How can a small protein grip a surface where acidic and amide side chains lie among aromatic and aliphatic ones? That is the problem posed by this site on ClpS, the bacterial adapter protein of the ATP-dependent Clp protease. All structures here are computed, and every effect on binding is inferred from their interface scores, not measured.

Target sequence: MRSKEVLQEHSVKLQQKPRPKRQPRYHVILWDDDEHTYDYVIQMMRELFGYPEEQGFQIAAGVDQAGRAICLTTTREHAELKRDQIHAYGKDRLIRQCKGSMWASIEPQPETT

Starting minibinder: QKKRKKLSKEFQKLMASIFKEAFKYLAKTVKEIAEEAEADDEDDDERYRRLQKFRSLARAFMFAMYRILRKNGIIIRAR

Predicted structure:
Amino acid sequence: MRSKEVLQEHSVKLQQKPRPKRQPRYHVILWDDDEHTYDYVIQMMRELFGYPEEQGFQIAAGVDQAGRAICLTTTREHAELKRDQIHAYGKDRLIRQCKGSMWASIEPQPETT
Amino acid sequence: QKKRKKLSKEFQKLMASIFKEAFKYLAKTVKEIAEEAEADDEDDDERYRRLQKFRSLARAFMFAMYRILRKNGIIIRAR
């Protein structure tokens, strides 16, 4: 008899279709620098990810305090798209010396917690 | 008519610095308490729950402060 935890995970995922072996999911990482503001990050998170202002603020704070923050955990292709969107987002108009977008990267999610 | 205060560059930098130090201190304090709770043999789900509530409140307070500073033209960098 399958445990509740196993059945719950399959049921919550919307479909009962067999799934192929999954590759690790990927984190999209936003890195700090001194050329971008909290306002910039908040607006970028809203426009690229649909995040509310409070969530964008927490991402900006994470970048500020820890040097980086996870913006999203998703499939590899989707993570690459979001990284590229961040790289193309543009400069911060509030910082006159700002030369371009913030830096982002992707990394695989660890397989064991 | 908006009662806008004229803020010097020095005052703006000071306020931004105070915001960053306060947020840094709150975040560090929450993290240290959480790490001590994890290392403690004491099992205290109530203490963990209270810590998470405090973390939530601290984050909400700092977000409110950020909005006040932004409304007054104080720019805070993400570094």

The binder meets the target with two helices and a C-terminal tail. Each mutant is made from, and compared with, the working design, the best so far.

## Mutant 1

What does F63→H/R77→L do?

Prediction: It scores far below the starting design. Binder F63 originally rests against target E53, E54 and F57, while R77 hydrogen-bonds to the target's D34 backbone and touches I95. The mutant has no reliable pose, so neither mutation can be singled out.

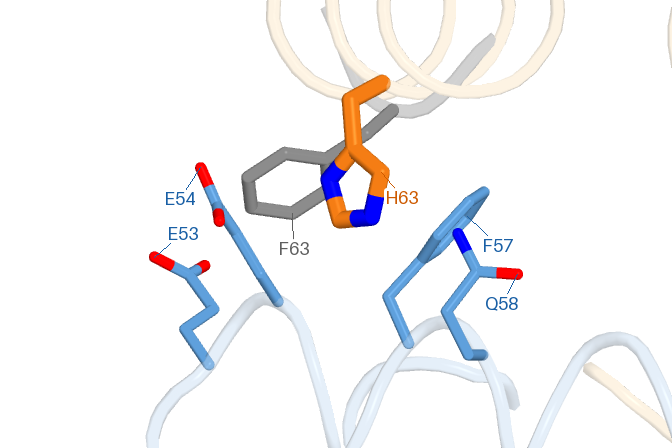
F63→H overlaid on the earlier pose near target E53, E54 and F57 (old side chain gray, new orange, target blue). These views use one predicted model apiece and draw its polar contacts as dashes; some don't hold up in repeat predictions, and the text doesn't count them.

## Mutant 2

How does K20→R in the first helix fare?

Prediction: It is expected to impair binding greatly. Arginine keeps the salt bridge to target D64 but loses lysine's packing against it, a small difference that does not explain so large a drop.

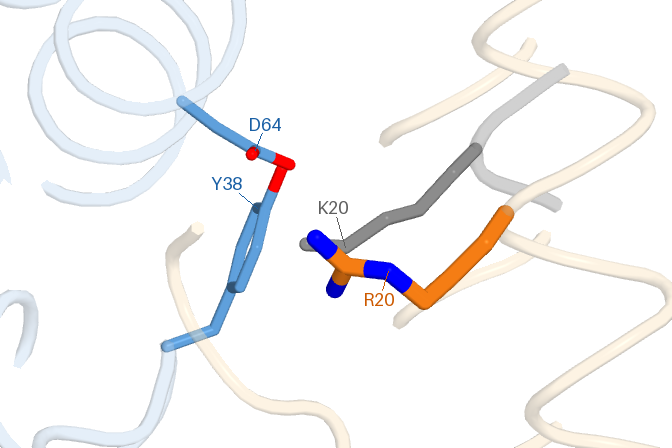
K20→R with target Y38 and D64.

## Mutant 3

What follows from A78→L in the tail?

Prediction: It is superior by the score and becomes the working design. The backbone hydrogen bond to target H36 stays, and leucine adds packing against target H36, T37, Y38, V41 and M102. It probably fills a largely nonpolar pocket that alanine leaves empty.

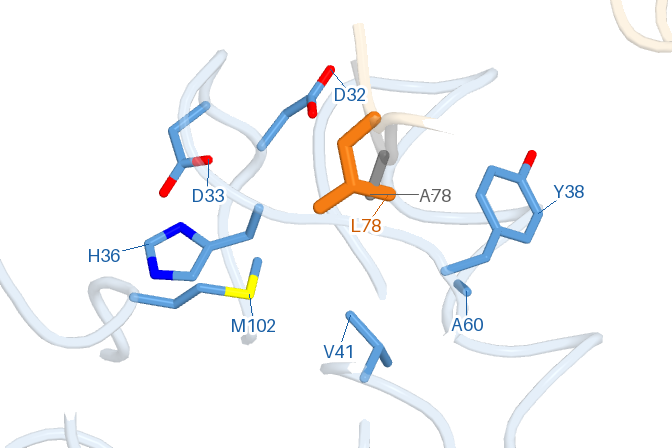
A78→L among target H36, Y38, V41 and M102.

## Mutant 4

What is the effect of F63→A/R79→Q?

Prediction: The predicted effect is strongly negative. Alanine retains contact with target E54 but loses E53 and F57, and binder F19 also leaves F57. Glutamine preserves R79's backbone bonds to target D32 and D64. The missing ring is a plausible cause, though a positive charge also disappears.

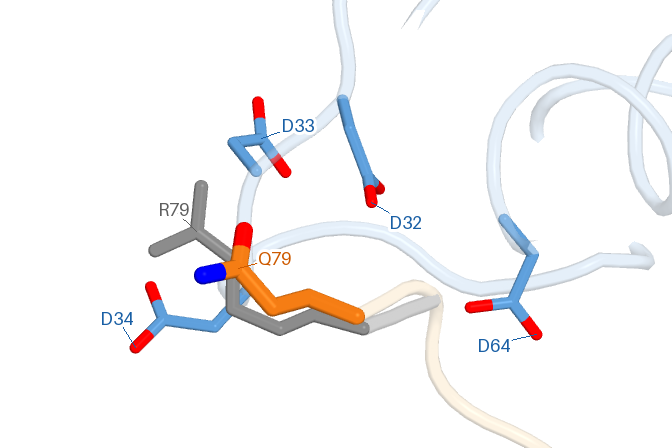
R79→Q near target D32, D34 and D64.

## Mutant 5

How does F19→L/R79→S compare?

Prediction: It scores below the working design. Leucine loses F19's hold on target F57. Serine gains a hydrogen bond to target D64 but gives up contacts with D32 and D34. Either mutation could be responsible.

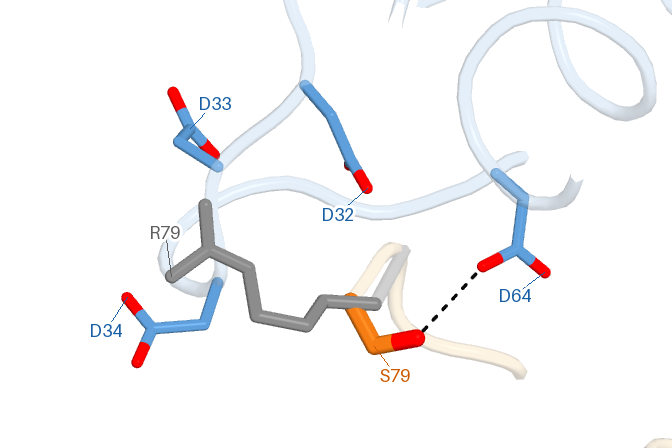
R79→S near target D32, D34 and D64.

## Mutant 6

What happens with Y66→Q/L78→Q?

Prediction: It is far inferior by the score. Binder Y66 normally lies against target Y38, I42 and F57, and L78 occupies the pocket. No trustworthy pose emerges, perhaps because polar amides suit these greasy surroundings poorly.

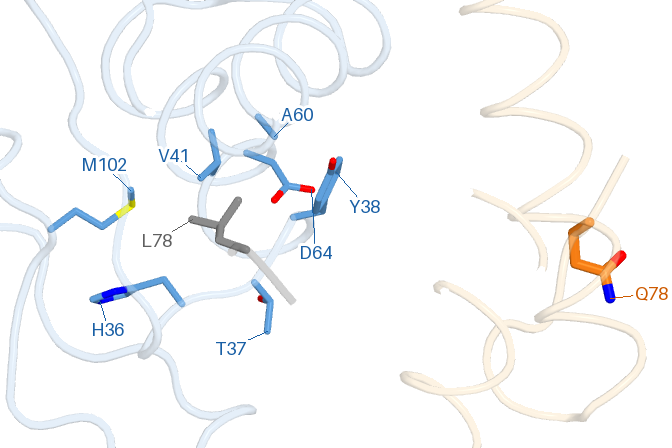
L78→Q overlaid on the earlier pose near target H36, Y38 and M102.

## Mutant 7

What about Y66→M/L78→S?

Prediction: This pair is predicted to impair binding severely. Again the pose is uncertain. Methionine lacks a flat ring to set against target Y38 and F57, and serine is small and polar, but their effects cannot be separated.

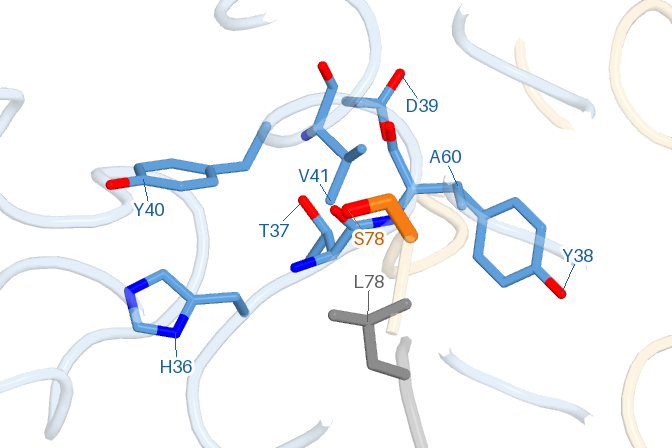
L78→S overlaid on the earlier pose near target H36, Y38 and V41.

## Mutant 8

What does Y66→F do alone?

Prediction: The score is about the same, and Y66 stays. The hydrogen bond to target D39 disappears, while packing on Y38, I42 and F57 persists and binder R70 gains a salt bridge to target E53. The ring seems to matter more than its hydroxyl.

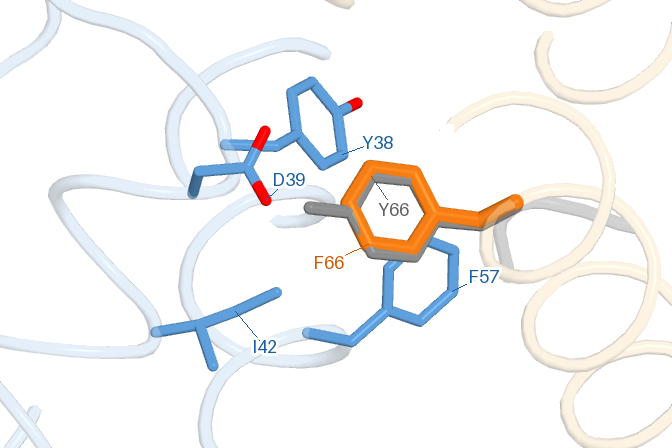
Y66→F with target Y38, D39, I42 and F57.

## Mutant 9

How does F23→L/F63→Y fare?

Prediction: The pair is predicted to improve binding, and both mutations join the working design. Position 23 moves from target F57 and A61 to A61, D64 and Q65. Tyrosine keeps the old ring's packing and adds a hydrogen bond to target E53. Binder F19 also reaches target Y38. Neither mutation can take sole credit.

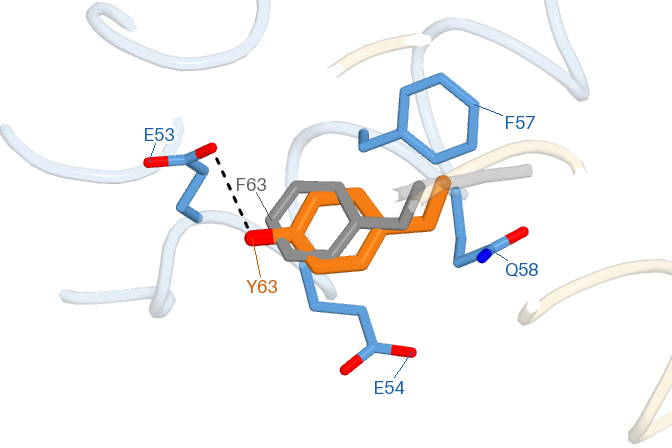
F63→Y beside target E53, E54 and F57.

## Mutant 10

What follows from E42→P in a binder loop?

Prediction: The predicted effect is neutral, so E42 remains. Neither residue makes lasting contact with the target.

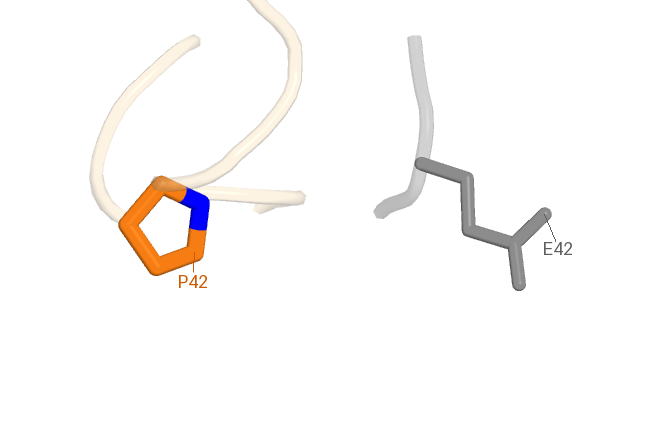
E42→P, with the old binder overlaid on the new pose and no target residue close enough to draw.

## Mutant 11

How does R59→I/Y63→F compare?

Prediction: It scores level with the working design and is not kept. Isoleucine still touches target Q58 but loses R59's backbone hydrogen bond to it. Phenylalanine keeps its packing while losing the bond to target E53. Both bonds appear dispensable.

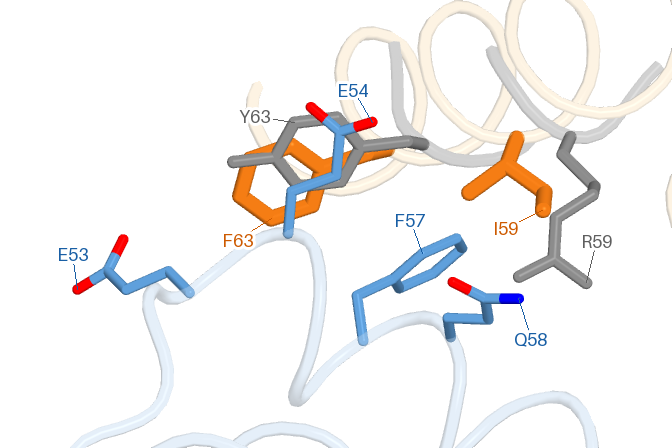
Y63→F/R59→I near target E53, E54, F57 and Q58.

## Mutant 12

What happens with Y63→F/M65→I?

Prediction: The score hardly moves, and the working design stands. Binder position 65 stays clear of the target, and F63 packs as before. This hints that L23 contributes more to the earlier gain than the Y63 hydroxyl, although F23→L is never tested alone.

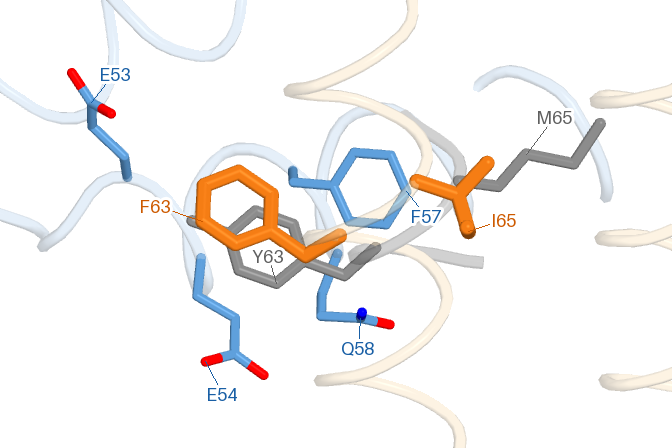
Y63→F/M65→I, shown with target E53, E54, F57 and Q58.

## Mutant 13

What is the effect of F19→M/R59→L?

Prediction: It is inferior by the score. Methionine keeps F19's contact with target Y38 but loses F57. Leucine at 59 packs on target Q58 without the backbone bond, just as the tolerated isoleucine does, so position 19 is the likelier cause.

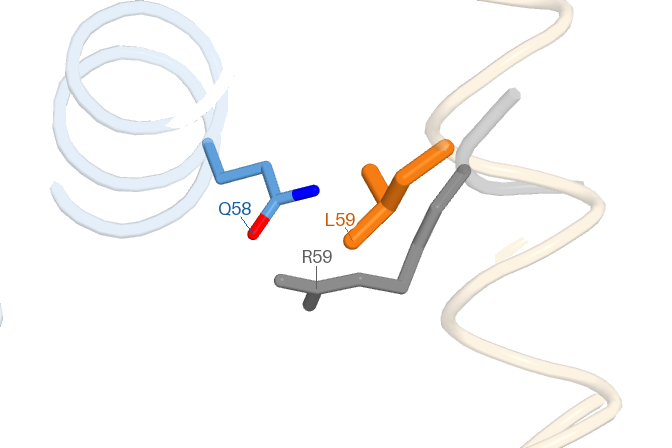
R59→L beside target Q58.

## Mutant 14

What does R70→K do?

Prediction: Expected binding is essentially unchanged, and R70 stays. Lysine keeps the salt bridge to target E53 and adds another to D39. Either positive side chain seems to suit this acidic edge.

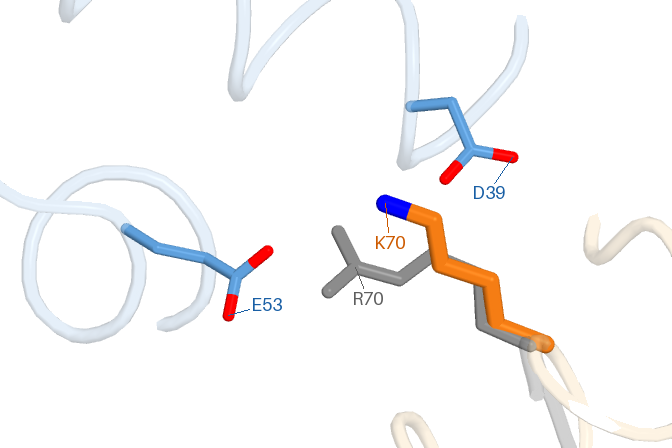
R70→K with target D39 and E53.

## Mutant 15

How does M62→W fare?

Prediction: The predicted effect is negative. Tryptophan touches target F57 as methionine does, but binder F19, K20 and L23 lose packing on target Y38, D64 and Q65, respectively. The rigid ring may disturb the first helix.

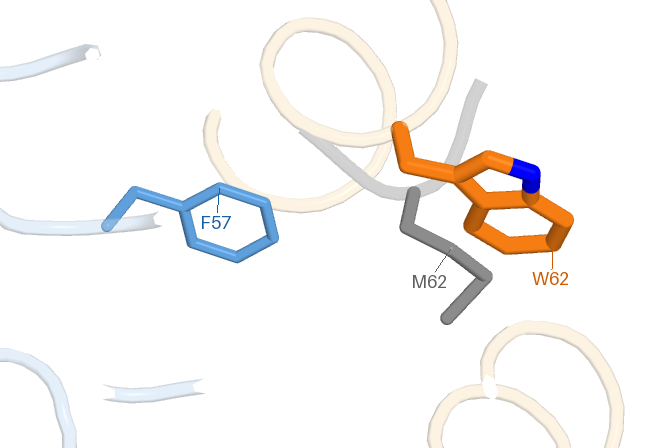
M62→W beside target F57.

## Mutant 16

What follows from F19→I/L78→Y?

Prediction: It scores far below the working design. Isoleucine loses both target Y38 and F57. Tyrosine reaches further than leucine, touching target V63 and D64 and hydrogen-bonding to the A60 backbone, while binder R79 loses its bond to target D32. The pocket may be overfilled, but the loss of F19 could also explain the result.

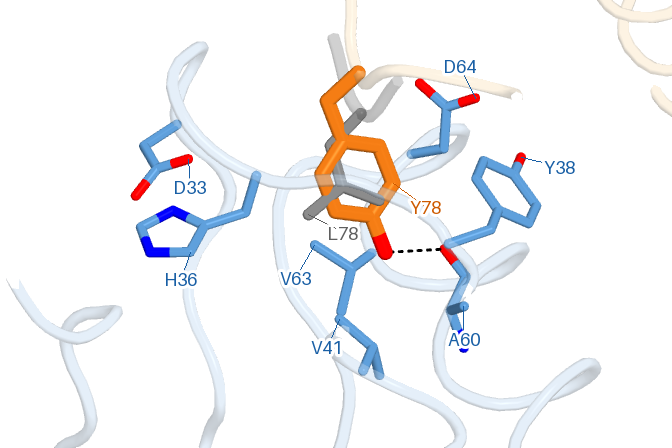
L78→Y among target H36, Y38, A60, V63 and D64.

## Mutant 17

How does M62→Y compare?

Prediction: It is predicted to impair binding greatly. Both residues pack on target F57, so the contacts offer no explanation. Together with tryptophan, this suggests that flexible methionine fits here better than a ring.

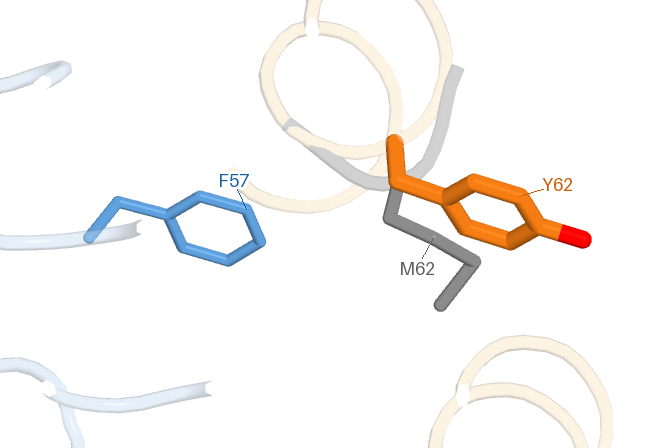
M62→Y beside target F57.

## What the target wants

The best design is mutant 9, which carries A78→L/F23→L/F63→Y and scores far above the start, with a confidently modelled interface.

Final sequence: QKKRKKLSKEFQKLMASIFKEALKYLAKTVKEIAEEAEADDEDDDERYRRLQKFRSLARAFMYAMYRILRKNGIIIRLR

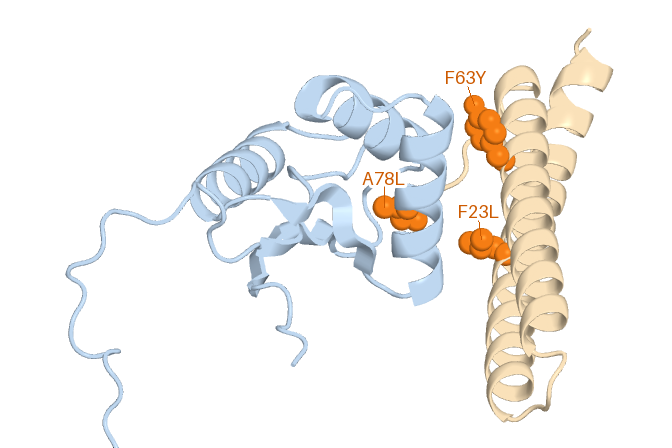
The final complex, with the target pale blue, the binder pale orange and mutated side chains as orange spheres.

The predictions favor a binder that surrounds target F57 and Y38 with aromatic rings: phenylalanine at 19, and phenylalanine or tyrosine at 63 and 66, whose hydroxyls seem optional. They favor methionine at 62 and, at least alongside Y63, leucine at 23. The tail should bond through its backbone to target H36 and Y38, with leucine at 78 filling the neighboring pocket, the clearest single gain.

At the acidic rim, the predictions favor lysine at 20 and accept lysine or arginine at 70. Binder positions 42, 59 and 65 tolerate some change. They argue against arginine at 20 and tryptophan or tyrosine at 62. Less certainly, since these come only in pairs, they discourage nonaromatic residues at 19, 63 or 66, histidine at 63, polar or larger residues at 78, and replacing R77 or R79.